# Mutating a helical minibinder against a PIN family toxin

The starting design was a 94-residue minibinder that laid its second and third helices against a putative PIN family toxin, part of a toxin-antitoxin system from unclassified Candidatus Aminicenantes.

Target sequence: MRILLDTNVIFSAFAARGLAQAVFELCLENHTIVISEPILFELSTHLRKKLKMPDEKAGLIIDYLKESCFLGQEAPVKIGACRDKEDLHILGLAEKMQADFIVTGDRDLLVLKKYRQTSIVTPREFWEKEKKRRSRL

Starting binder sequence: HKSDEELRKELYELAREIFFKEARLFFKENGLYDENAEKKIEKLFEKFVRIHSERLFKVYKEAVKGGEGAVEKFKEMLKKLINAFLLIQHLASR

Here is the predicted structure of the unmutated complex.
């Protein structure tokens, strides 16, 4: 499956042990993570500002994601598709790259539940769905 | 002409050599190198291979076609990828 993890989910996966980290690793091992230049830029900013990460280490992590994930370019999305226009690039990327899921904690995206063919879920909801799917194998 | 199987074996041995060298340095630099370090590094290498091996093989196969210079560039990229992987694993384990 193609899984779009939003910037904050990826950042949380790197910042501490927990559910976001478990979801990130599960997706790296079993699925394709979809990313974009806007996501990578936001992540780099968070790594440098919130974790005080030196530029060279932040650059290593960004390059790692470029090598390990599927880098795409978002399609245009009409301005009213979600309440926060800063989230439009997430919907555009999901549509262009035919993502199966958007995994996010953002309530403005979650309220949509679905955008075109893409399901919008929390990290917990994704984890439970994947755990259930794996138990049937 | 080397087969895909031979190239995969070459890549596995190369990746293992670089991974263990870089991981030992990383563990020592961070005060993590203890009696369990080698076992932890082995588990990390197994995870690295599960995640990266298919993509790395495609790039390695193209690098071999490009000759020694391209293979050296591949090794440099692989070393950077490994160090980023180790950094991410360390951050997430805190």
């Amino acid at each position: 499956m193609r899984i779009l993890l939003d910037t904050n989910v990826i950042f949380s996966a790197f910042a501490a042990r927990g559910l976001a980290q478990a979801v990130f690793e599960l997706c790296l091992e079993n699925h394709t993570i979809v990313i974009s230049e806007p996501i990578l830029f936001e992540l780099s900013t968070h790594l440098r500002k919130k974790l005080k990460m030196p530029d060279e280490k932040a650059g290593l992590i960004i390059d790692y994601l470029k090598e390990s994930c599927f880098l795409g370019q978002e399609a245009p999305v009409k301005i009213g598709a979600c309440r926060d226009k800063e989230d439009l690039h997430i919907l555009g990327l999901a549509e262009k790259m035919q993502a199966d899921f958007i995994v996010t904690g953002d309530r403005d995206l979650l309220v949509l539940k679905k955008y075109r063919q893409t399901s919008i879920v929390t990290p917990r909801e994704f984890w439970e769905k994947e755990k259930k799917r794996r138990s049937r194998l | 002409h080397k087969s895909d199987e031979e190239l995969r074996k070459e890549l596995y041995e190369l990746a293992r050599e670089i991974f263990f060298k870089e991981a030992r340095l990383f563990f020592k630099e961070n005060g993590l190198y203890d009696e369990n370090a080698e076992k932890k590094i082995e588990k990390l290498f197994e995870k690295f291979v599960r995640i990266h091996s298919e993509r790395l093989f495609k790039v390695y196969k193209e690098a071999v076609k490009g000759g020694e210079g391209a293979v050296e560039k591949f090794k440099e990229m692989l070393k950077k990828l490994i160090n980023a992987f180790l950094l991410i694993q360390h951050l997430a384990s805190r």

On binder helix 2, K47 and R50 formed salt bridges with target E25 and E29, respectively, and H52 hydrogen-bonded to target Y64. Helix 3 covered a mostly hydrophobic surface that included target F14, L60, I61 and Y64. All structures and binding changes described here were computed, not measured.

## L91K

Binder L91, on helix 3, lightly brushed target F14, A15, M53 and I61. Put simply, L91K was predicted to make the binder stick much less tightly than the starting design.

The lysine still grazed target F14, A15 and M53 but no longer reached I61. Placing a charge among these nonpolar groups probably cost hydration with no partner to compensate. Leucine stayed.

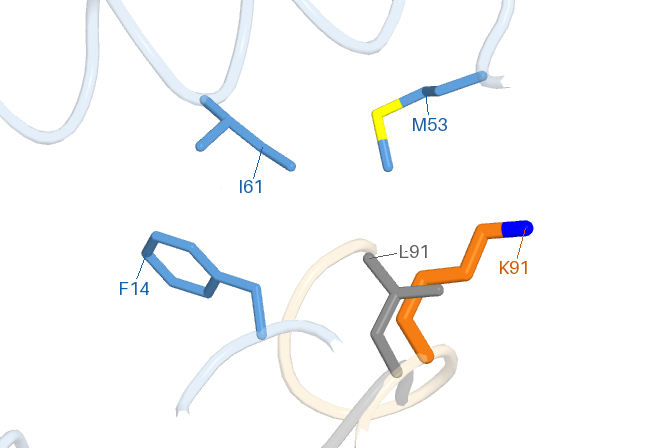
L91K beside target F14, M53 and I61, with the old side chain gray, the new one orange and target residues blue. Here and below, any dashes link polar atoms that lie close in one sampled model; the discussion ignores those that don't recur across predictions.

## H52Y

Binder H52, on helix 2, lay against target Y64 and hydrogen-bonded to it. Predicted affinity with H52Y showed a decline from the starting design.

The tyrosine kept both interactions and added a hydrogen bond to target S68, while binder R55 gained contacts with target L28 and the S68 backbone. These gains did not explain the decline, and histidine was retained.

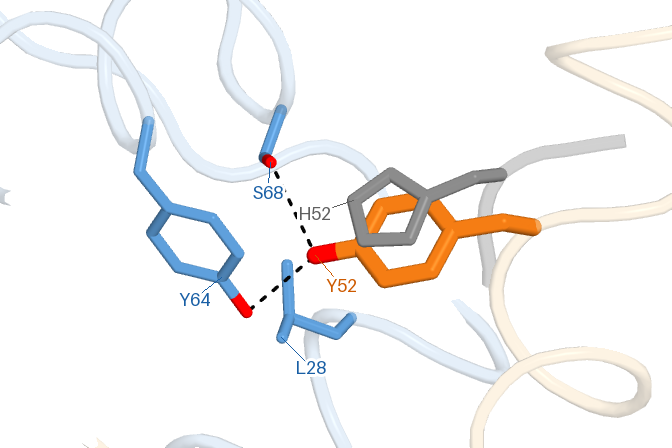
H52Y with target L28, Y64 and S68.

## R55M/K80R

Binder R55, on helix 2, rested on target E67 and hydrogen-bonded to its backbone, while K80, on helix 3, lay against target L60. Modelled in complex with the target, the R55M/K80R variant appeared to be a stronger binder.

M55 gave up the hydrogen bond but stayed against target E67. R80 kept the contact with target L60 and added a salt bridge to D63. Arginine's longer reach may have supplied the gain, though neither mutation was tested alone. This variant became the best design so far.

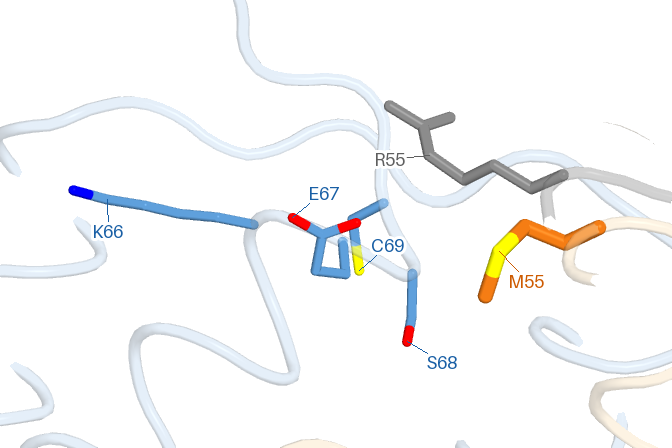
R55M with target K66, E67, S68 and C69.

## L81F

In that design, binder L81 on helix 3 sat against target Y64 and E67. Under L81F, interaction with the target was predicted to be strongly favoured.

The phenylalanine touched the same residues, and binder L87 gained contact with target M53. The broader aromatic side chain probably filled the space beside the target's tyrosine more completely. L81F was carried forward.

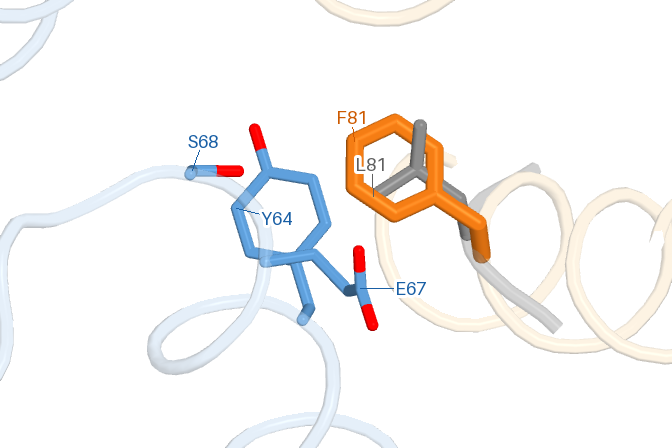
L81F with target Y64, E67 and S68.

## R80Y/Q89Y

Binder R80 touched target L60 and paired with D63, whereas Q89, further along helix 3, only skimmed target E25. With R80Y/Q89Y, the binder's modelled hold on the target loosened sharply.

Y80 remained on target L60 but lost the salt bridge, and Y89 found no stable contact. The missing charge pair was a plausible cause, although a cost from Y89 could not be excluded. Both mutations were dropped.

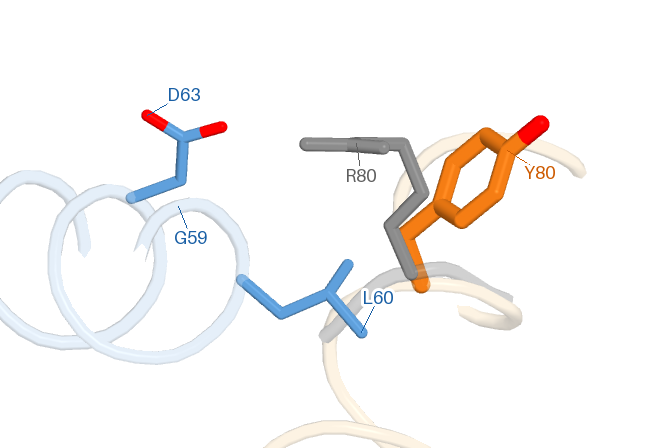
R80Y with target G59, L60 and D63.

## A92R

Binder A92, near the end of helix 3, touched target Q21 and shared a backbone-to-backbone hydrogen bond with target R17. Following A92R, computed affinity stayed about level with the best design so far.

The arginine hydrogen-bonded to the backbone of target A13, lay against A16 and Q21, and formed a salt bridge with E25. Binder L91 also settled against target M53. Losing the bond to target R17 and immobilizing a long side chain may have offset these gains. The mutation was not kept.

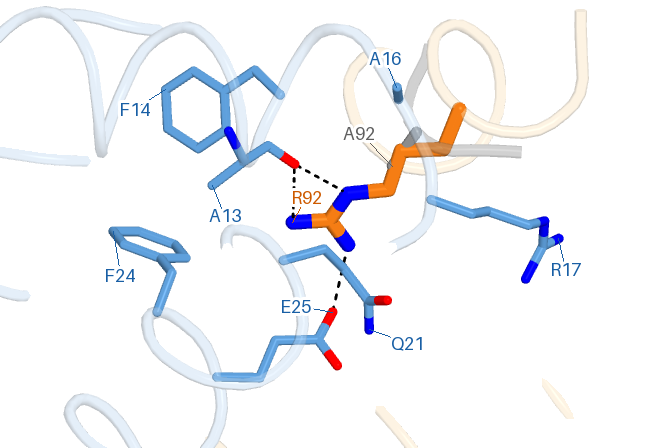
A92R with target A13, A16, R17, Q21 and E25.

## A84G

Binder A84, on helix 3, rested against target L60 and Y64. In short, A84G was expected to leave the binder sticking about as tightly as before.

Glycine made only faint contact with either residue. Binder R80 gained a hydrogen bond to the backbone of target G59 and binder N83 met target L60, while binder L87 lost target M53. These shifts may have roughly cancelled. Alanine stayed.

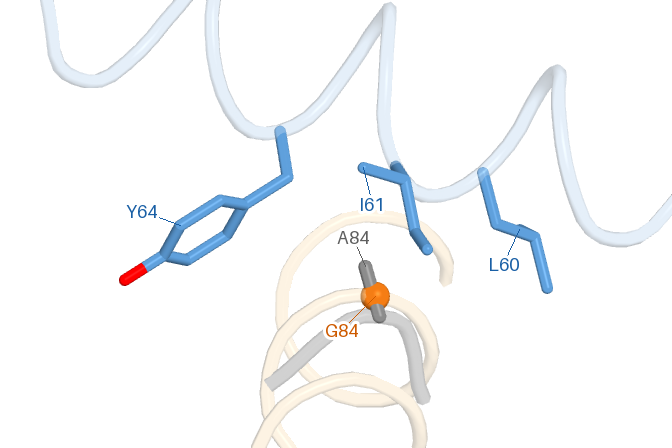
A84G with target L60, I61 and Y64.

## A84W/L91F

Binder A84 sat on target L60 and Y64, and binder L91 grazed target F14, A15, A16, M53 and I61. The affinity prediction for A84W/L91F was a steep decline from the best design so far.

The complex could not be modelled reliably, so the new contacts were unknown. Tryptophan may have overfilled a space that accepted alanine or glycine, but F91 could also have contributed. Neither was kept.

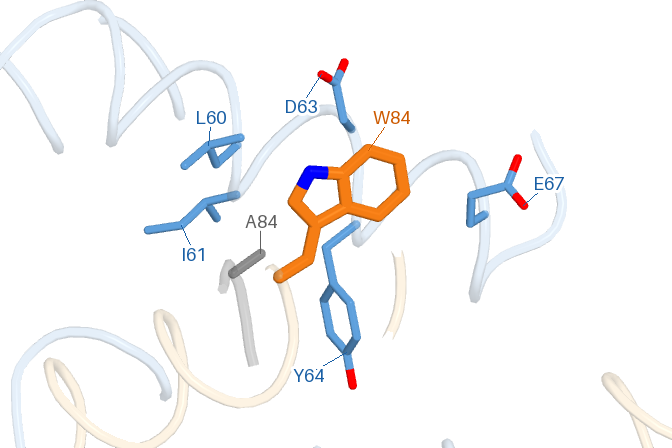
A84W with target L60, I61, D63, Y64 and E67.

## K43E/A92R

Binder K43, on helix 2, had no lasting contact with the target, while A92 met target Q21 and the R17 backbone. In the modelled complex, K43E/A92R seemed to bind about as well as the best design so far.

E43 also made no lasting contact, and R92 repeated its earlier interactions. Binder I51 gained target E25, and binder L91 gained the target's L51 and M53. Since A92R alone had changed little, the charge reversal probably mattered little too. The pair was set aside.

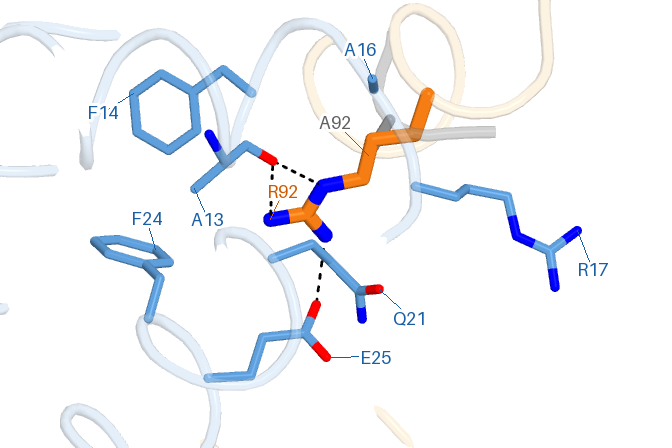
A92R, from K43E/A92R, with target A13, A16, R17, Q21 and E25.

## I51L/A92Q

Binder I51, on helix 2, leaned on target L28, and A92 still met target R17 and Q21. Under I51L/A92Q, the computed interaction was favoured over that of the best design so far.

Binder L51 lay against target E25, and its neighbour H52 took up the contact with target L28. Q92 traded alanine's contacts for a hydrogen bond to the backbone of target A13 and packing against F14 and A16. A closer fit at either site could have explained the gain. Both mutations were carried forward.

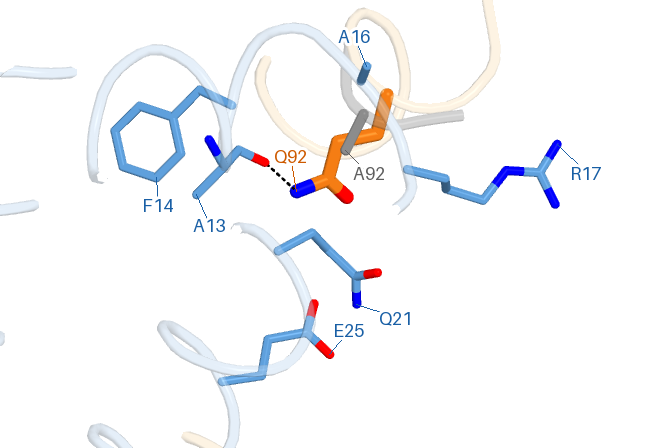
A92Q with target A13, F14, A16, R17 and Q21.

## R50E/L87F

Binder R50 formed a salt bridge with target E29, while L87, on helix 3, nestled against target M53, K57 and I61. With R50E/L87F, the binder's predicted hold loosened.

E50 stayed against target E29, putting two negative charges close together, and F87 kept the leucine's partners. Repulsion in place of attraction was the likeliest reason, though the effect of the larger ring was not isolated. The variant was discarded.

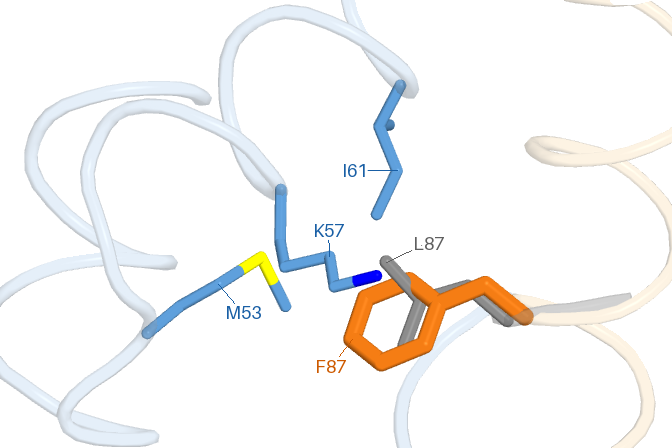
L87F with target M53, K57 and I61.

## R80W

Binder R80 lay along target L60 with its charge paired to D63. Following R80W, predicted affinity decreased relative to the best design so far.

Tryptophan touched target D63 without a salt bridge and left L60, and binder L87 lost target M53. As with the variant containing R80Y, this suggested that an aromatic ring was a poor substitute for a flexible, positive side chain here. Arginine stayed.

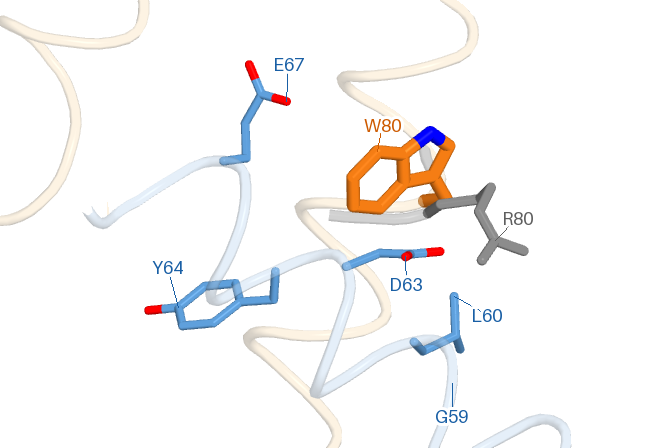
R80W with target G59, L60, D63, Y64 and E67.

## L51R/S93A

Binder L51 rested on target E25, and S93, at the end of helix 3, just reached target R17. Put simply, L51R/S93A made the modelled binder stick far less tightly.

R51 formed salt bridges with target E25 and E29, and A93 still brushed R17. However, binder K47 lost its bridge to target E25, binder H52 lost target L28, and binder Q92 lost target A16. The arginine may have competed for acids that already had partners and disturbed the surrounding fit, although S93A was not tested alone. Neither mutation was retained.

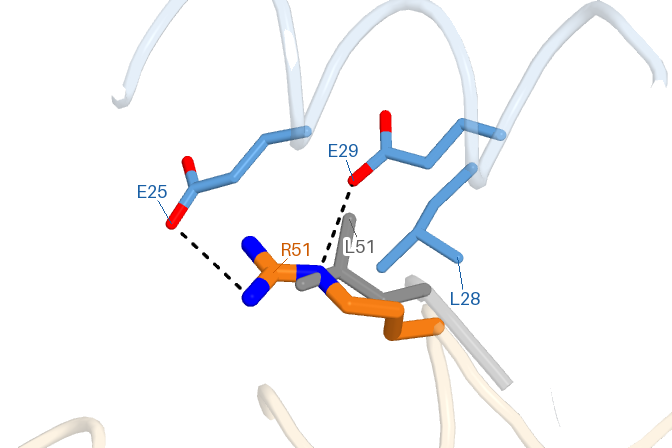
L51R with target E25, L28 and E29.

## R50K

Binder R50, on helix 2, lay against target E29 in a salt bridge. Predicted affinity with R50K showed no real departure from the best design so far.

Lysine preserved both the packing and the bridge, suggesting that positive charge mattered more here than the group carrying it. Arginine was left in place.

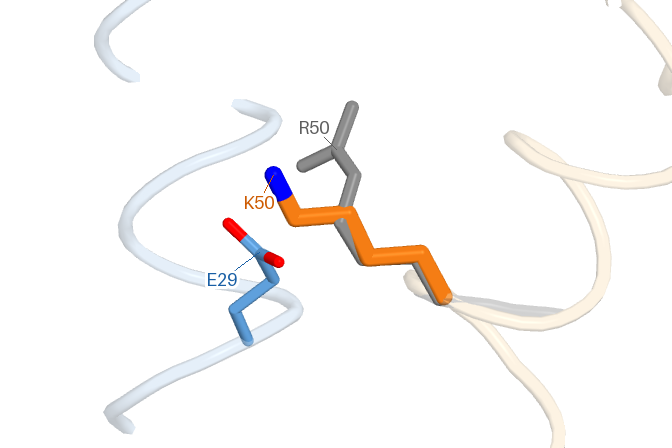
R50K with target E29.

## L51D/Q92K

Binder L51 touched target E25, while Q92 engaged target F14, A16 and the A13 backbone. Modelled with the target, the L51D/Q92K variant appeared to be a much weaker binder.

No dependable bound arrangement emerged, so contacts could not explain the result. Aspartate near target E25 and E29 might have been repelled, and lysine might have failed to replace the glutamine's interactions. Both were dropped.

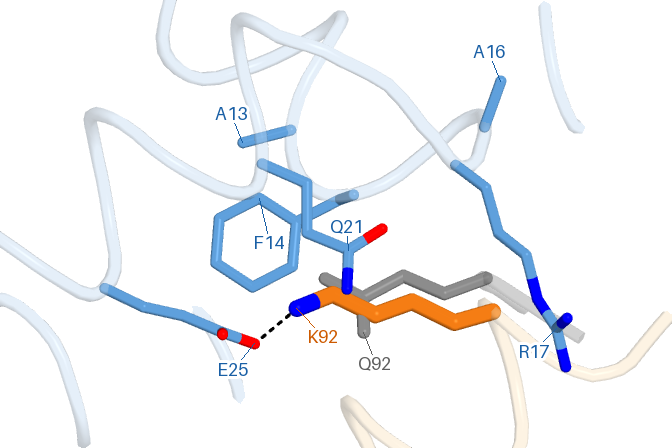
Q92K with target A13, F14, A16, R17 and Q21.

## V59K

Binder V59, on helix 2, made only glancing contact with target E67. Under V59K, the predicted interaction was essentially unaffected.

The lysine reached target E67, packed against it and formed a salt bridge. At the edge of the interface, competition from water may have left that pair with little net value. Valine stayed.

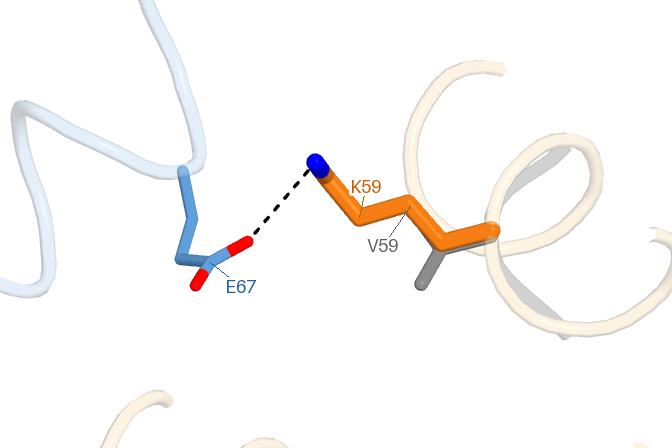
V59K with target E67.

## I51L/R55M/K80R/L81F/A92Q

The best design overall combined these five mutations. Its interface was modelled with confidence, and it was predicted to bind far better than the starting design.

Final binder sequence: HKSDEELRKELYELAREIFFKEARLFFKENGLYDENAEKKIEKLFEKFVRLHSEMLFKVYKEAVKGGEGAVEKFKEMLKRFINAFLLIQHLQSR

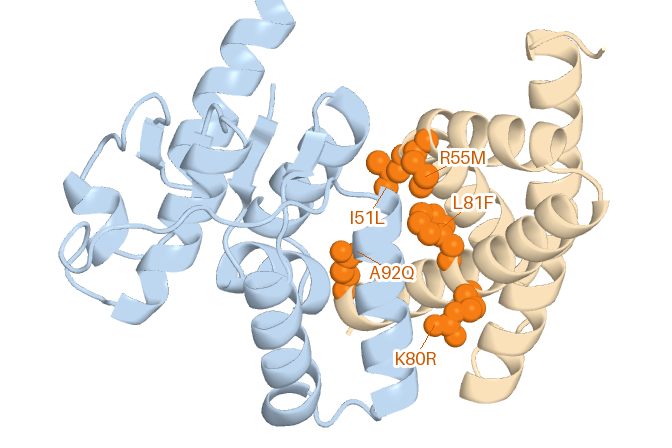
The whole final complex, with the target pale blue, the binder pale orange and the side chains that differ from the start as orange spheres.

## What this target wanted from a binder

The predictions favoured a hydrophobic face on binder helix 3, with F81, A84, L87 and I88 covering target F14, M53, L60, I61 and Y64. Phenylalanine at binder position 81 gave the only gain traceable to one mutation, and a large one. Small side chains suited position 84, and leucine was preferred to lysine at 91.

Around that face, the predictions favoured positive binder residues opposite target acids: K47 at E25, arginine or lysine at position 50 for E29, and R80 at D63. Binder H52 suited target Y64 better than tyrosine did. Binder L51, M55 and Q92 completed the preferred interface, with the glutamine reaching the target backbone, though each arrived in a paired change.

The predictions argued against aromatic replacements for binder R80. With less certainty, because the mutations came in pairs, they also disfavoured an acid at position 50, either charge at 51, and added bulk at 84 and 91 together. Extra salt bridges from positions 59 and 92 brought no predicted benefit.